Mutating a nanobody against a bacterial carboxypeptidase regulatory-like domain

The target was a bacterial carboxypeptidase regulatory-like domain-containing protein.

Target sequence: MPAARNALLAAACLLPAFASAGEIYGRVTFAGASVGEGVEVVAACGARAYPPVKTDKTGGYHLVVDETGKCQLTISYQGETASMGIASYEDAAQADVVLEKKDGKLVARRR

Starting nanobody, numbered sequentially along the chain: QVQLQESGGGLVQPGGSLRLSCIASGRTSSISVMGWFRQVPGKERTFVSGIFASNDAAYYVNSVKGRFTISRDRAKNTVYLQMNSLKPEDTAVYYCAAFVSGASYAYWGQGTQVTVSS

Predicted starting complex, target first:
């Protein structure tokens, strides 16, 4: 196996990238502005329960989802919830979320 | 550590109603979300409904919206799932789950059987 020692980075590089868990990350905005820190975000997918996370100071969030497929992303903002569908992949998926009021109800859409 | 006990399952006709209860005990002050999942034999467990401990905001999978209502009694550390307009496809073992702040996994009850059949 020629150059196996240089290709060993493939195992070490693949070791950091060999995580099979999906990631969902992005930023949450409302009315064109960041929602700021502390907004709760949770994913509900097939078989597994995932703990909620909170947005950081920029309105950014990061979820680890240990499965692929359809998920429901739910954001709790100012006492209301909004949900949207999102796909979880083996690789990280960026999902920036726009919250808005429609007919008096909080709704979520992907940018 | 948190312990969960479900109750309220049973046999009901299509169109009927049941109310499930989940009593939480132990270190319940650290619970951030409580919710319900259900499992049909031979299939993976799937999400049904959740409620945020901080503000009682509720959320649901689309297939139960308008039929199921999750609620909480803070004084009793109990979460309820009111299930109306039940359908045969709602037949499953229903599990209560609690997500604790800072934990990487949820706590689970042992489940309660709901059977919807004529």
């Amino acid at each position: 196996m020629p150059a196996a020692r240089n290709a060993l980075l493939a195992a070490a590089c693949l070791l950091p990238a060999f995580a099979s868990a999906g990631e969902i990350y992005g930023r949450v905005t409302f009315a064109g502005a960041s929602v700021g820190e502390g907004v709760e975000v949770v994913a509900a997918c097939g078989a597994r329960a995932y703990p909620p996370v909170k947005t950081d100071k920029t309105g950014g969030y990061h979820l680890v989802v240990d499965e692929t497929g359809k998920c429901q992303l739910t954001i709790s903002y100012q006492g209301e919830t909004a949900s949207m569908g999102i796909a979880s992949y083996e690789d990280a998926a960026q999902a920036d979320v726009v919250l808005e009021k429609k007919d008096g109800k909080l709704v979520a859409r992907r940018r | 550590q948190v312990q969960l006990q479900e109750s309220g399952g049973g046999l009901v006709q299509p169109g009927g109603s049941l109310r499930l209860s989940c009593i939480a005990s132990g270190r319940t002050s650290s619970i951030s979300v409580m919710g319900w999942f259900r499992q049909v034999p031979g299939k993976e467990r799937t999400f049904v409904s959740g409620i945020f401990a901080s503000n009682d905001a509720a959320y649901y999978v689309n297939s139960v919206k308008g039929r199921f209502t999750i609620s909480r009694d803070r004084a009793k550390n109990t979460v309820y799932l009111q299930m109306n307009s039940l359908k045969p496809e709602d037949t499953a073992v229903y599990y209560c789950a609690a997500f604790v702040s800072g934990a990487s996994y949820a706590y689970w009850g042992q489940g309660t059987q709901v059977t919807v059949s004529s």

All structures here were computed rather than measured, so every effect on binding should be read as a prediction.

1. The first step combined F99R and S104R in the binder's CDR3 loop. F99 lay against target A49, Y50, P51 and P52, while S104 had no consistent partner. The variant was predicted to bind far more weakly than the starting design and could not be placed reliably on the target. A charged arginine probably suited this proline-rich patch poorly, although either mutation could have been responsible.

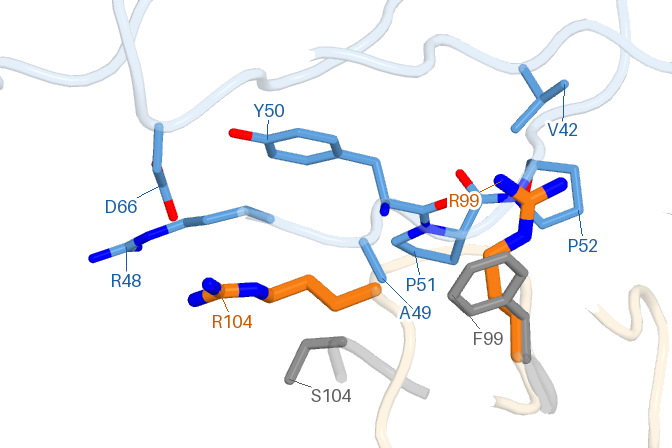
F99R and S104R near target R48 to P52, with old side chains in gray, new ones in orange and target residues in blue. The close-ups each come from a single predicted structure, whose polar contacts are dashed; some don't hold up in repeat predictions, and the text doesn't count them.

2. In CDR2, S54L replaced a serine that hydrogen-bonded to target E40. The result was a predicted loss, with no well-defined binding position. Leucine has no hydroxyl, so it probably left the target's carboxylate facing a nonpolar group.

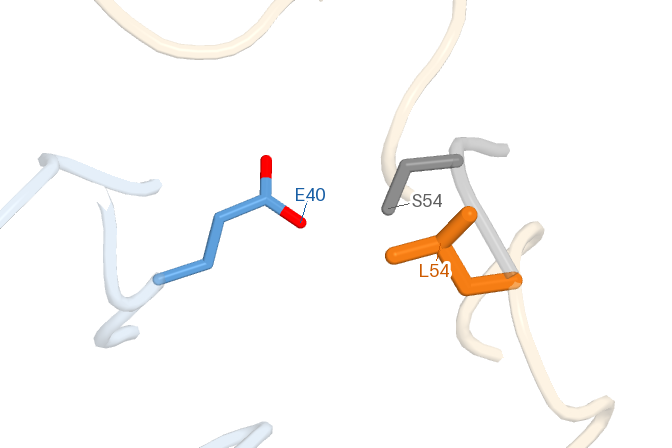
S54L beside target E40.

3. F52M and S54D changed two CDR2 residues: the phenylalanine covering target E40, V42, S76 and T81, and the serine bonded to E40. The pair was predicted to destabilize the complex greatly, and the modeled arrangement became uncertain. Loss of the flat ring and repulsion between the new aspartate and target E40 may both have contributed.

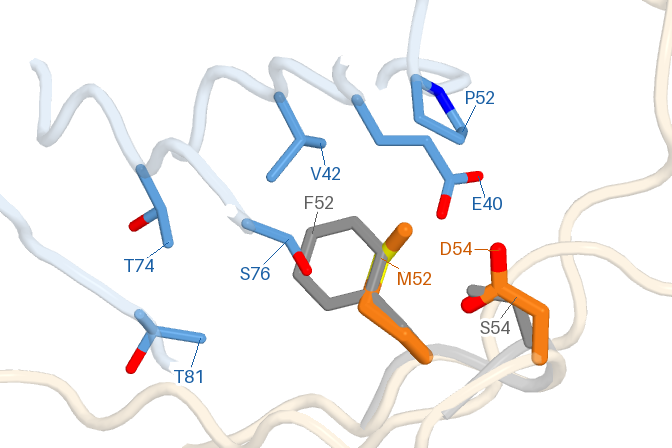
F52M and S54D with target E40, V42, S76 and T81.

4. Also in CDR2, A57L was paired with Y59N. A57 grazed target S76, G79 and T81, and Y59 rested on target V42 and T74. This variant was expected to be a much weaker binder, and its contacts could not be assigned. Asparagine may have left the target's strands uncovered, or leucine may have crowded its neighbors.

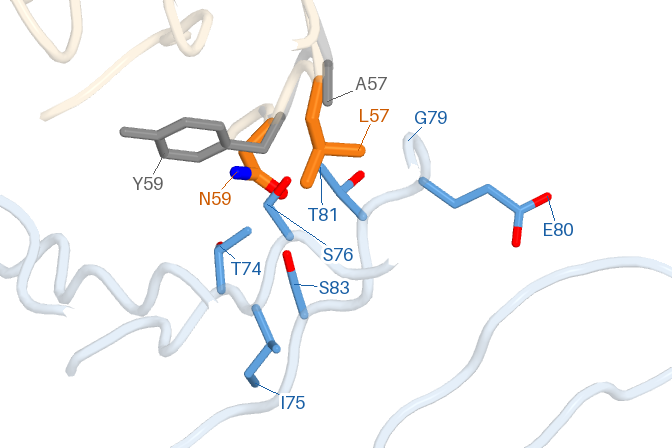
A57L and Y59N near target T74, S76, G79 and T81.

5. F52K, made alone, exchanged the ring lying across target E40, V42, S76 and T81 for a lysine. A large predicted loss followed, without a dependable model of the complex. Although lysine could in principle pair with target E40, its thin, flexible chain probably could not replace broad aromatic packing.

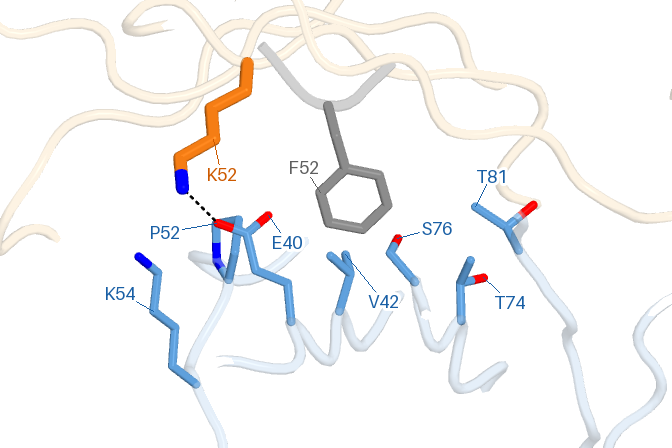
F52K with target E40, V42, S76 and T81.

6. A57N put an amide in place of the methyl group that brushed target S76, G79 and T81. The nanobody was predicted to bind far more weakly, with no clear placement. Accommodating a larger polar group here may have carried a cost, but there were no reliable contacts to confirm this.

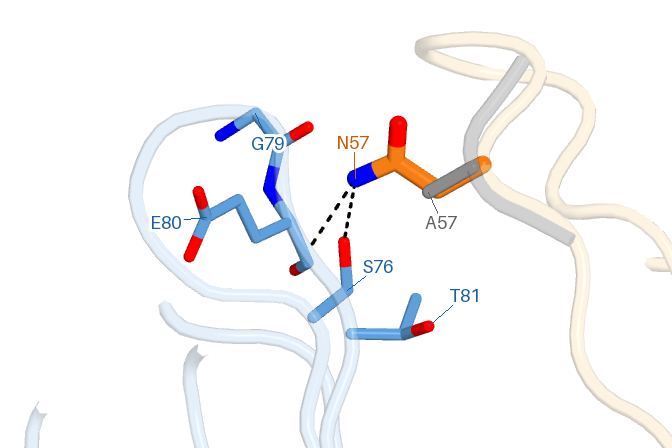
A57N near target S76, G79, E80 and T81.

7. F99L changed the CDR3 ring that lay along target A49 to P52. This variant was predicted to bind more tightly and replaced the starting design as the best design so far. L99 packed against target A49 alone, while binder S32 gained contact with target P52. A smaller side chain that remained hydrophobic may have let CDR1 settle closer to the target loop.

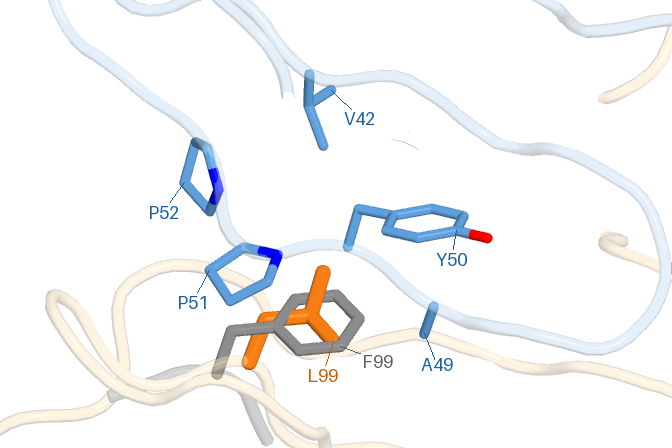
F99L beside target A49, Y50, P51 and P52.

8. L99I swapped the new leucine, which touched target A49, for its isomer. The mutation was predicted to destabilize the complex severely, and no trustworthy arrangement emerged. Since size and hydrophobicity hardly changed, side-chain shape presumably mattered in this background, though the contacts did not explain so large an effect.

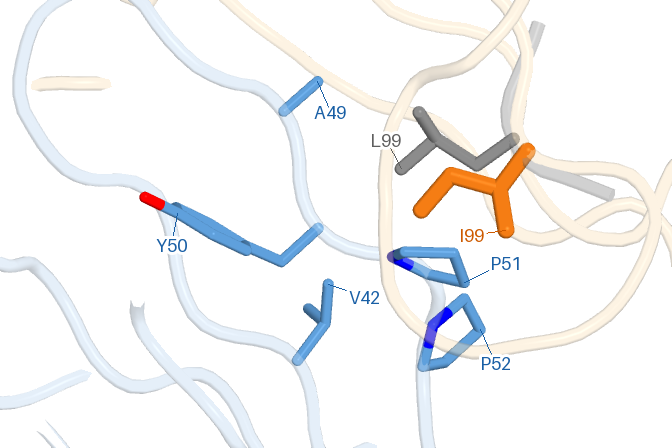
L99I beside target A49, Y50, P51 and P52.

9. S32M and V33G altered adjacent CDR1 residues that both leaned on target P52. The predicted loss was large, and the binder's position was left unresolved. Glycine may have removed packing and loosened the loop, or methionine may have been too long for the site.

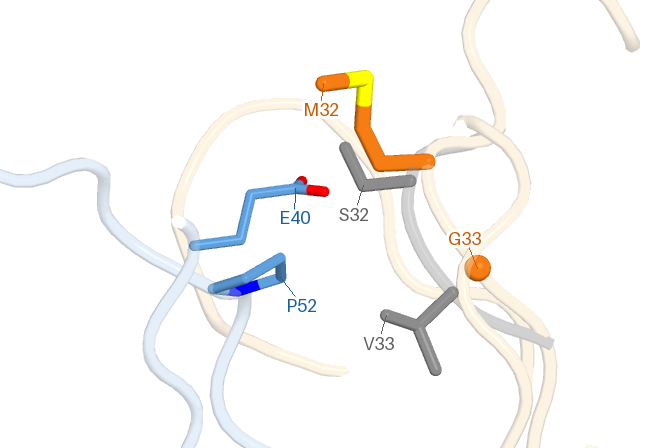
S32M and V33G near target E40 and P52.

10. S104T and Y105E changed two CDR3 residues with no lasting hold on the target. The variant was expected to be a stronger binder, and both mutations were kept. T104 lightly touched target R48, and framework residue F37 regained its packing against that arginine, while E105 had no steady partner. Added negative charge near target R48 may have helped, but the two mutations were not tested separately.

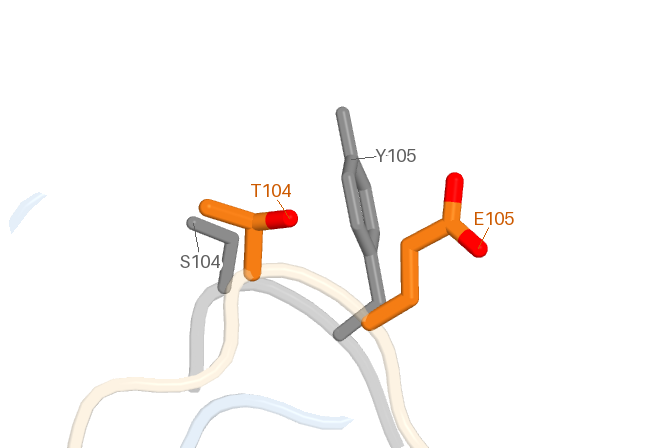
S104T and Y105E, with no target residue close enough to draw.

11. A57N was tried again, now with L99Y. A57 skimmed target S76 and G79 to T81, and L99 by then contacted target A49, P51 and P52. The pair was predicted to bind more weakly than the best design so far. N57 hydrogen-bonded to target S76 and the E80 backbone and packed against G79 and T81, while Y99 lay on target Y50 and P51. Binder F52 traded target T81 for P52, binder R45 lost its backbone bond to target A47, and binder W108 left target A49. The larger side chains apparently made their contacts at the expense of established ones.

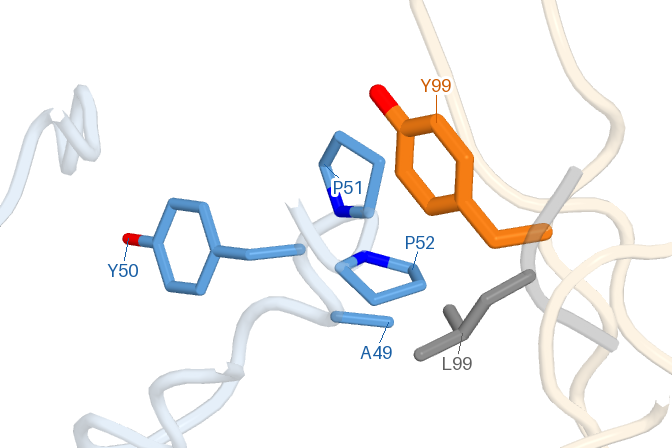
L99Y beside target A49, Y50, P51 and P52.

12. S54D was combined with S101E. S54 bonded to target E40, whereas S101 in CDR3 had no regular contact. The variant was expected to be a far weaker binder and gave no convincing complex. As in step 3, an aspartate facing target E40 suggested charge repulsion, although neither step isolated it.

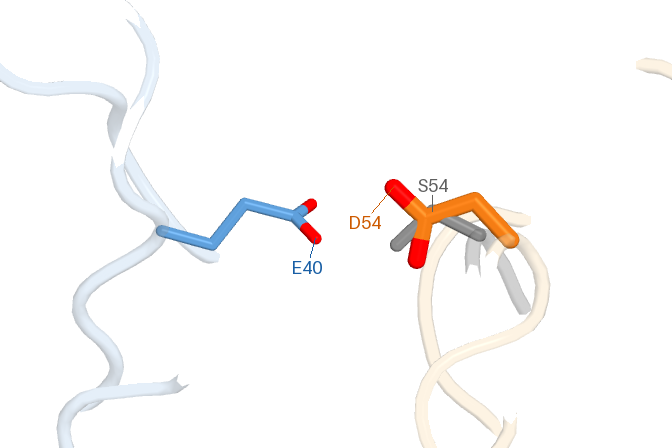
S54D beside target E40.

13. A103E replaced a CDR3 alanine that only just reached target P51. It was predicted to stabilize the complex and was carried forward. E103 touched that proline just as lightly, but binder S101 gained a hydrogen bond to the backbone of target P52, and binder R45 lost its backbone bond to target A47. The benefit may have been indirect, through a shift in CDR3.

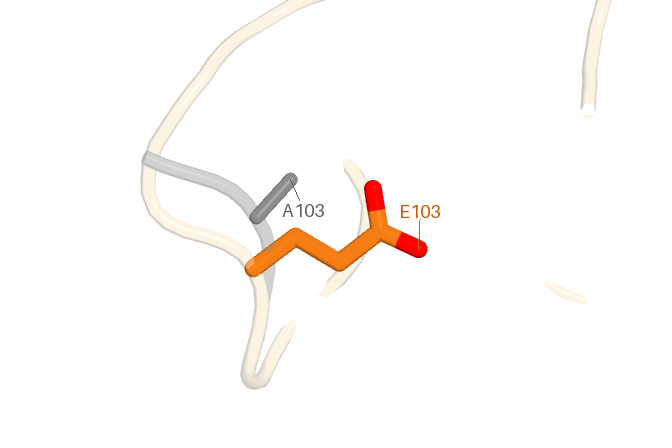
A103E, with no target residue near enough to show.

14. F52G and Y59F altered both aromatic residues of CDR2. F52 covered target E40, V42, S76 and T81, and Y59 covered target V42, T74 and T81. A large predicted loss resulted, with no settled binding geometry. Removing the whole side chain at binder position 52 seemed the likelier cause given step 5, but the missing tyrosine hydroxyl could also have mattered.

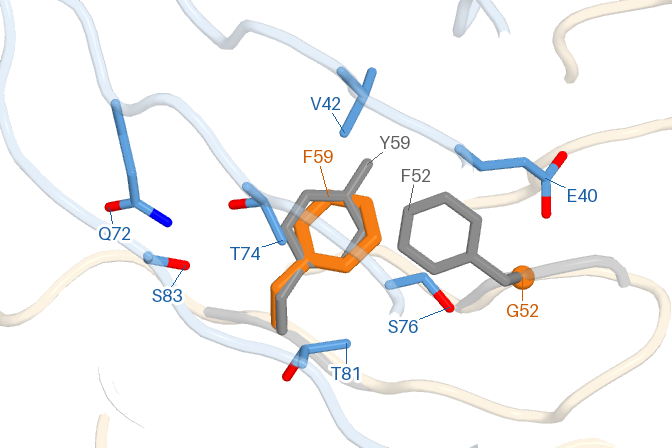
F52G and Y59F with target E40, V42, T74, S76 and T81.

15. V33L in CDR1 was paired with S101T in CDR3. V33 packed against target P52, and S101 bonded to that proline's backbone. The nanobody was predicted to bind more tightly, and both mutations were retained. L33 stayed on target P52, T101 made no steady contact, and binder F52 extended its packing to target T74. The longer leucine may have fitted the proline well enough to outweigh the lost hydrogen bond, though the credit belonged to the pair.

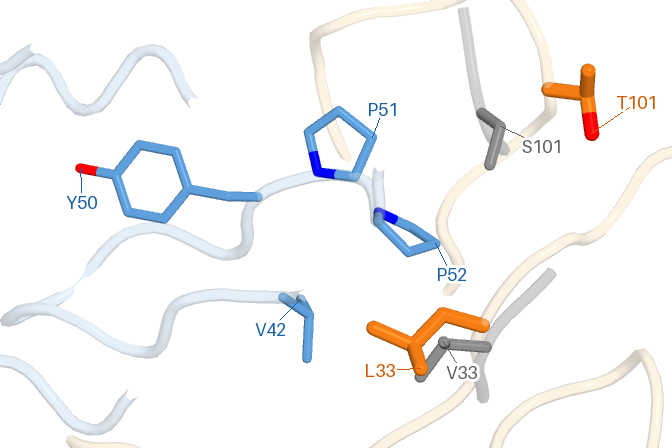
V33L and S101T near target V42, Y50, P51 and P52.

16. A58T changed a CDR2 residue whose backbone hydrogen-bonded to target T81. Predicted binding was essentially unchanged, so alanine stayed. T58 made the same bond, probably because a main-chain interaction depends little on the side chain.

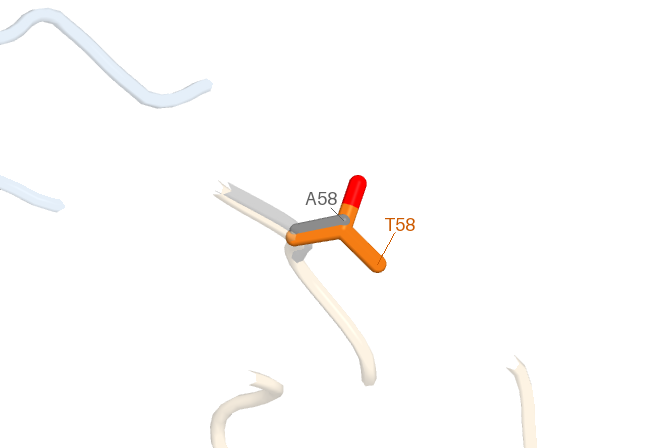
A58T, with no target residue close enough to draw.

17. S32E and A57V replaced the CDR1 serine resting on target P52 and the CDR2 alanine bordering target S76, G79 and T81. Together they were predicted to destabilize the complex greatly, leaving its geometry in doubt. Every variant that enlarged binder A57 had fared worse, which suggested a preference for a small residue, but a charge beside target P52 may also have hurt.

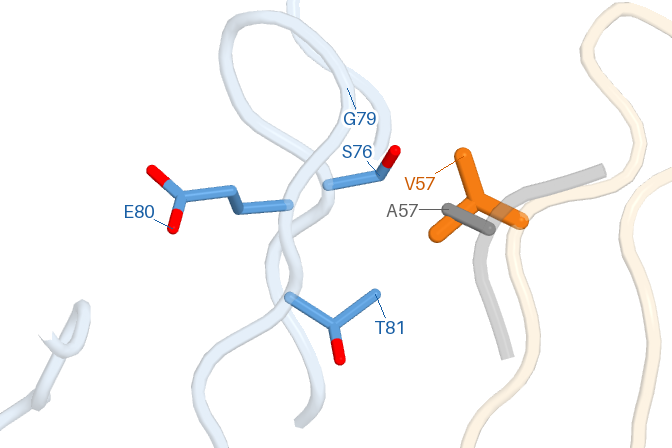
A57V near target S76, G79, E80 and T81.

18. N55F replaced the CDR2 asparagine that hydrogen-bonded to target S76. The variant was expected to be a much weaker binder and could not be positioned with confidence. A phenyl ring cannot make that bond, and its bulk probably fitted the polar site poorly.

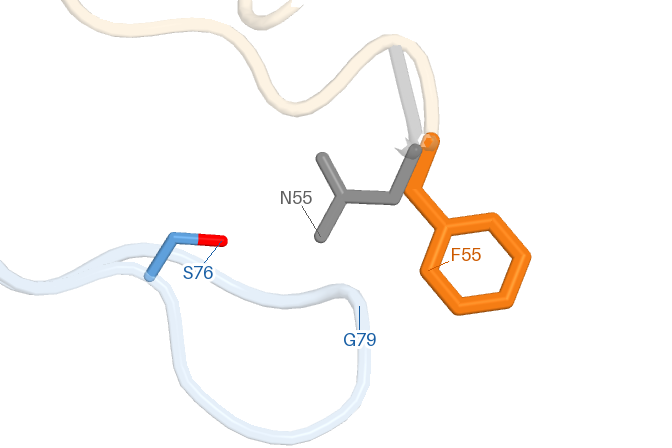
N55F beside target S76 and G79.

19. L99V shortened the CDR3 leucine, which now lay against target A49, Y50 and P51. The variant was predicted to bind about as tightly as the best design so far, and leucine was kept. V99 touched the same residues, while packing on target A47 passed from binder R45 to F37. Valine branches at the beta carbon as isoleucine does, so branching alone was unlikely to explain step 8, although the surrounding sequence had since changed.

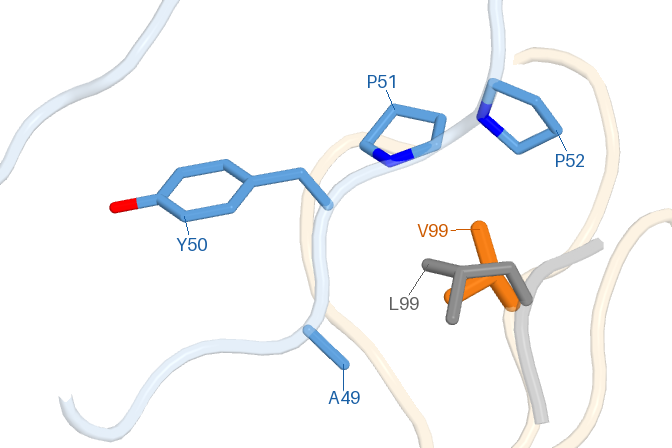
L99V beside target A49, Y50, P51 and P52.

The best design overall came from step 15. It carried V33L, F99L, S101T, A103E, S104T and Y105E, and was predicted to bind far more tightly than the starting nanobody, with a confidently modeled interface.

Final sequence: QVQLQESGGGLVQPGGSLRLSCIASGRTSSISLMGWFRQVPGKERTFVSGIFASNDAAYYVNSVKGRFTISRDRAKNTVYLQMNSLKPEDTAVYYCAALVTGETEAYWGQGTQVTVSS

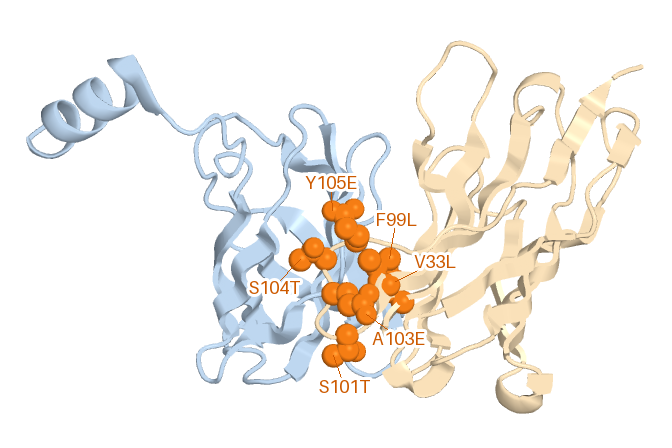
The final complex, with the target in pale blue, the binder in pale orange and side chains that differ from the start as orange spheres.

Against the target's strands, the predictions favored the original CDR2. Aromatic binder residues F52 and Y59 covered target V42, T74 and T81, while small polar S54 and N55 hydrogen-bonded to target E40 and S76, respectively. Alanine was preferred at binder position 57. Binder A58 and Y60 bonded through their backbones to target T81 and Q72, and position 58 also accepted threonine.

Along the target loop from A47 to P52, the predictions favored moderate hydrophobic side chains: leucine or valine at binder position 99, and leucine at 33 (tested only with T101) beside a small S32. Acidic residues in CDR3 accompanied predicted gains, and binder E105 formed a salt bridge with target R48 in the final model. The binder's framework residues F37, R45, F47 and W108 added packing but were never varied. The predictions argued against removing the ring at binder position 52, putting hydrophobic residues at 54 or 55, enlarging 57, or using isoleucine at 99. On the weaker evidence of paired mutations, they also disfavored aspartate at 54, glycine at 33, and arginine or tyrosine at 99.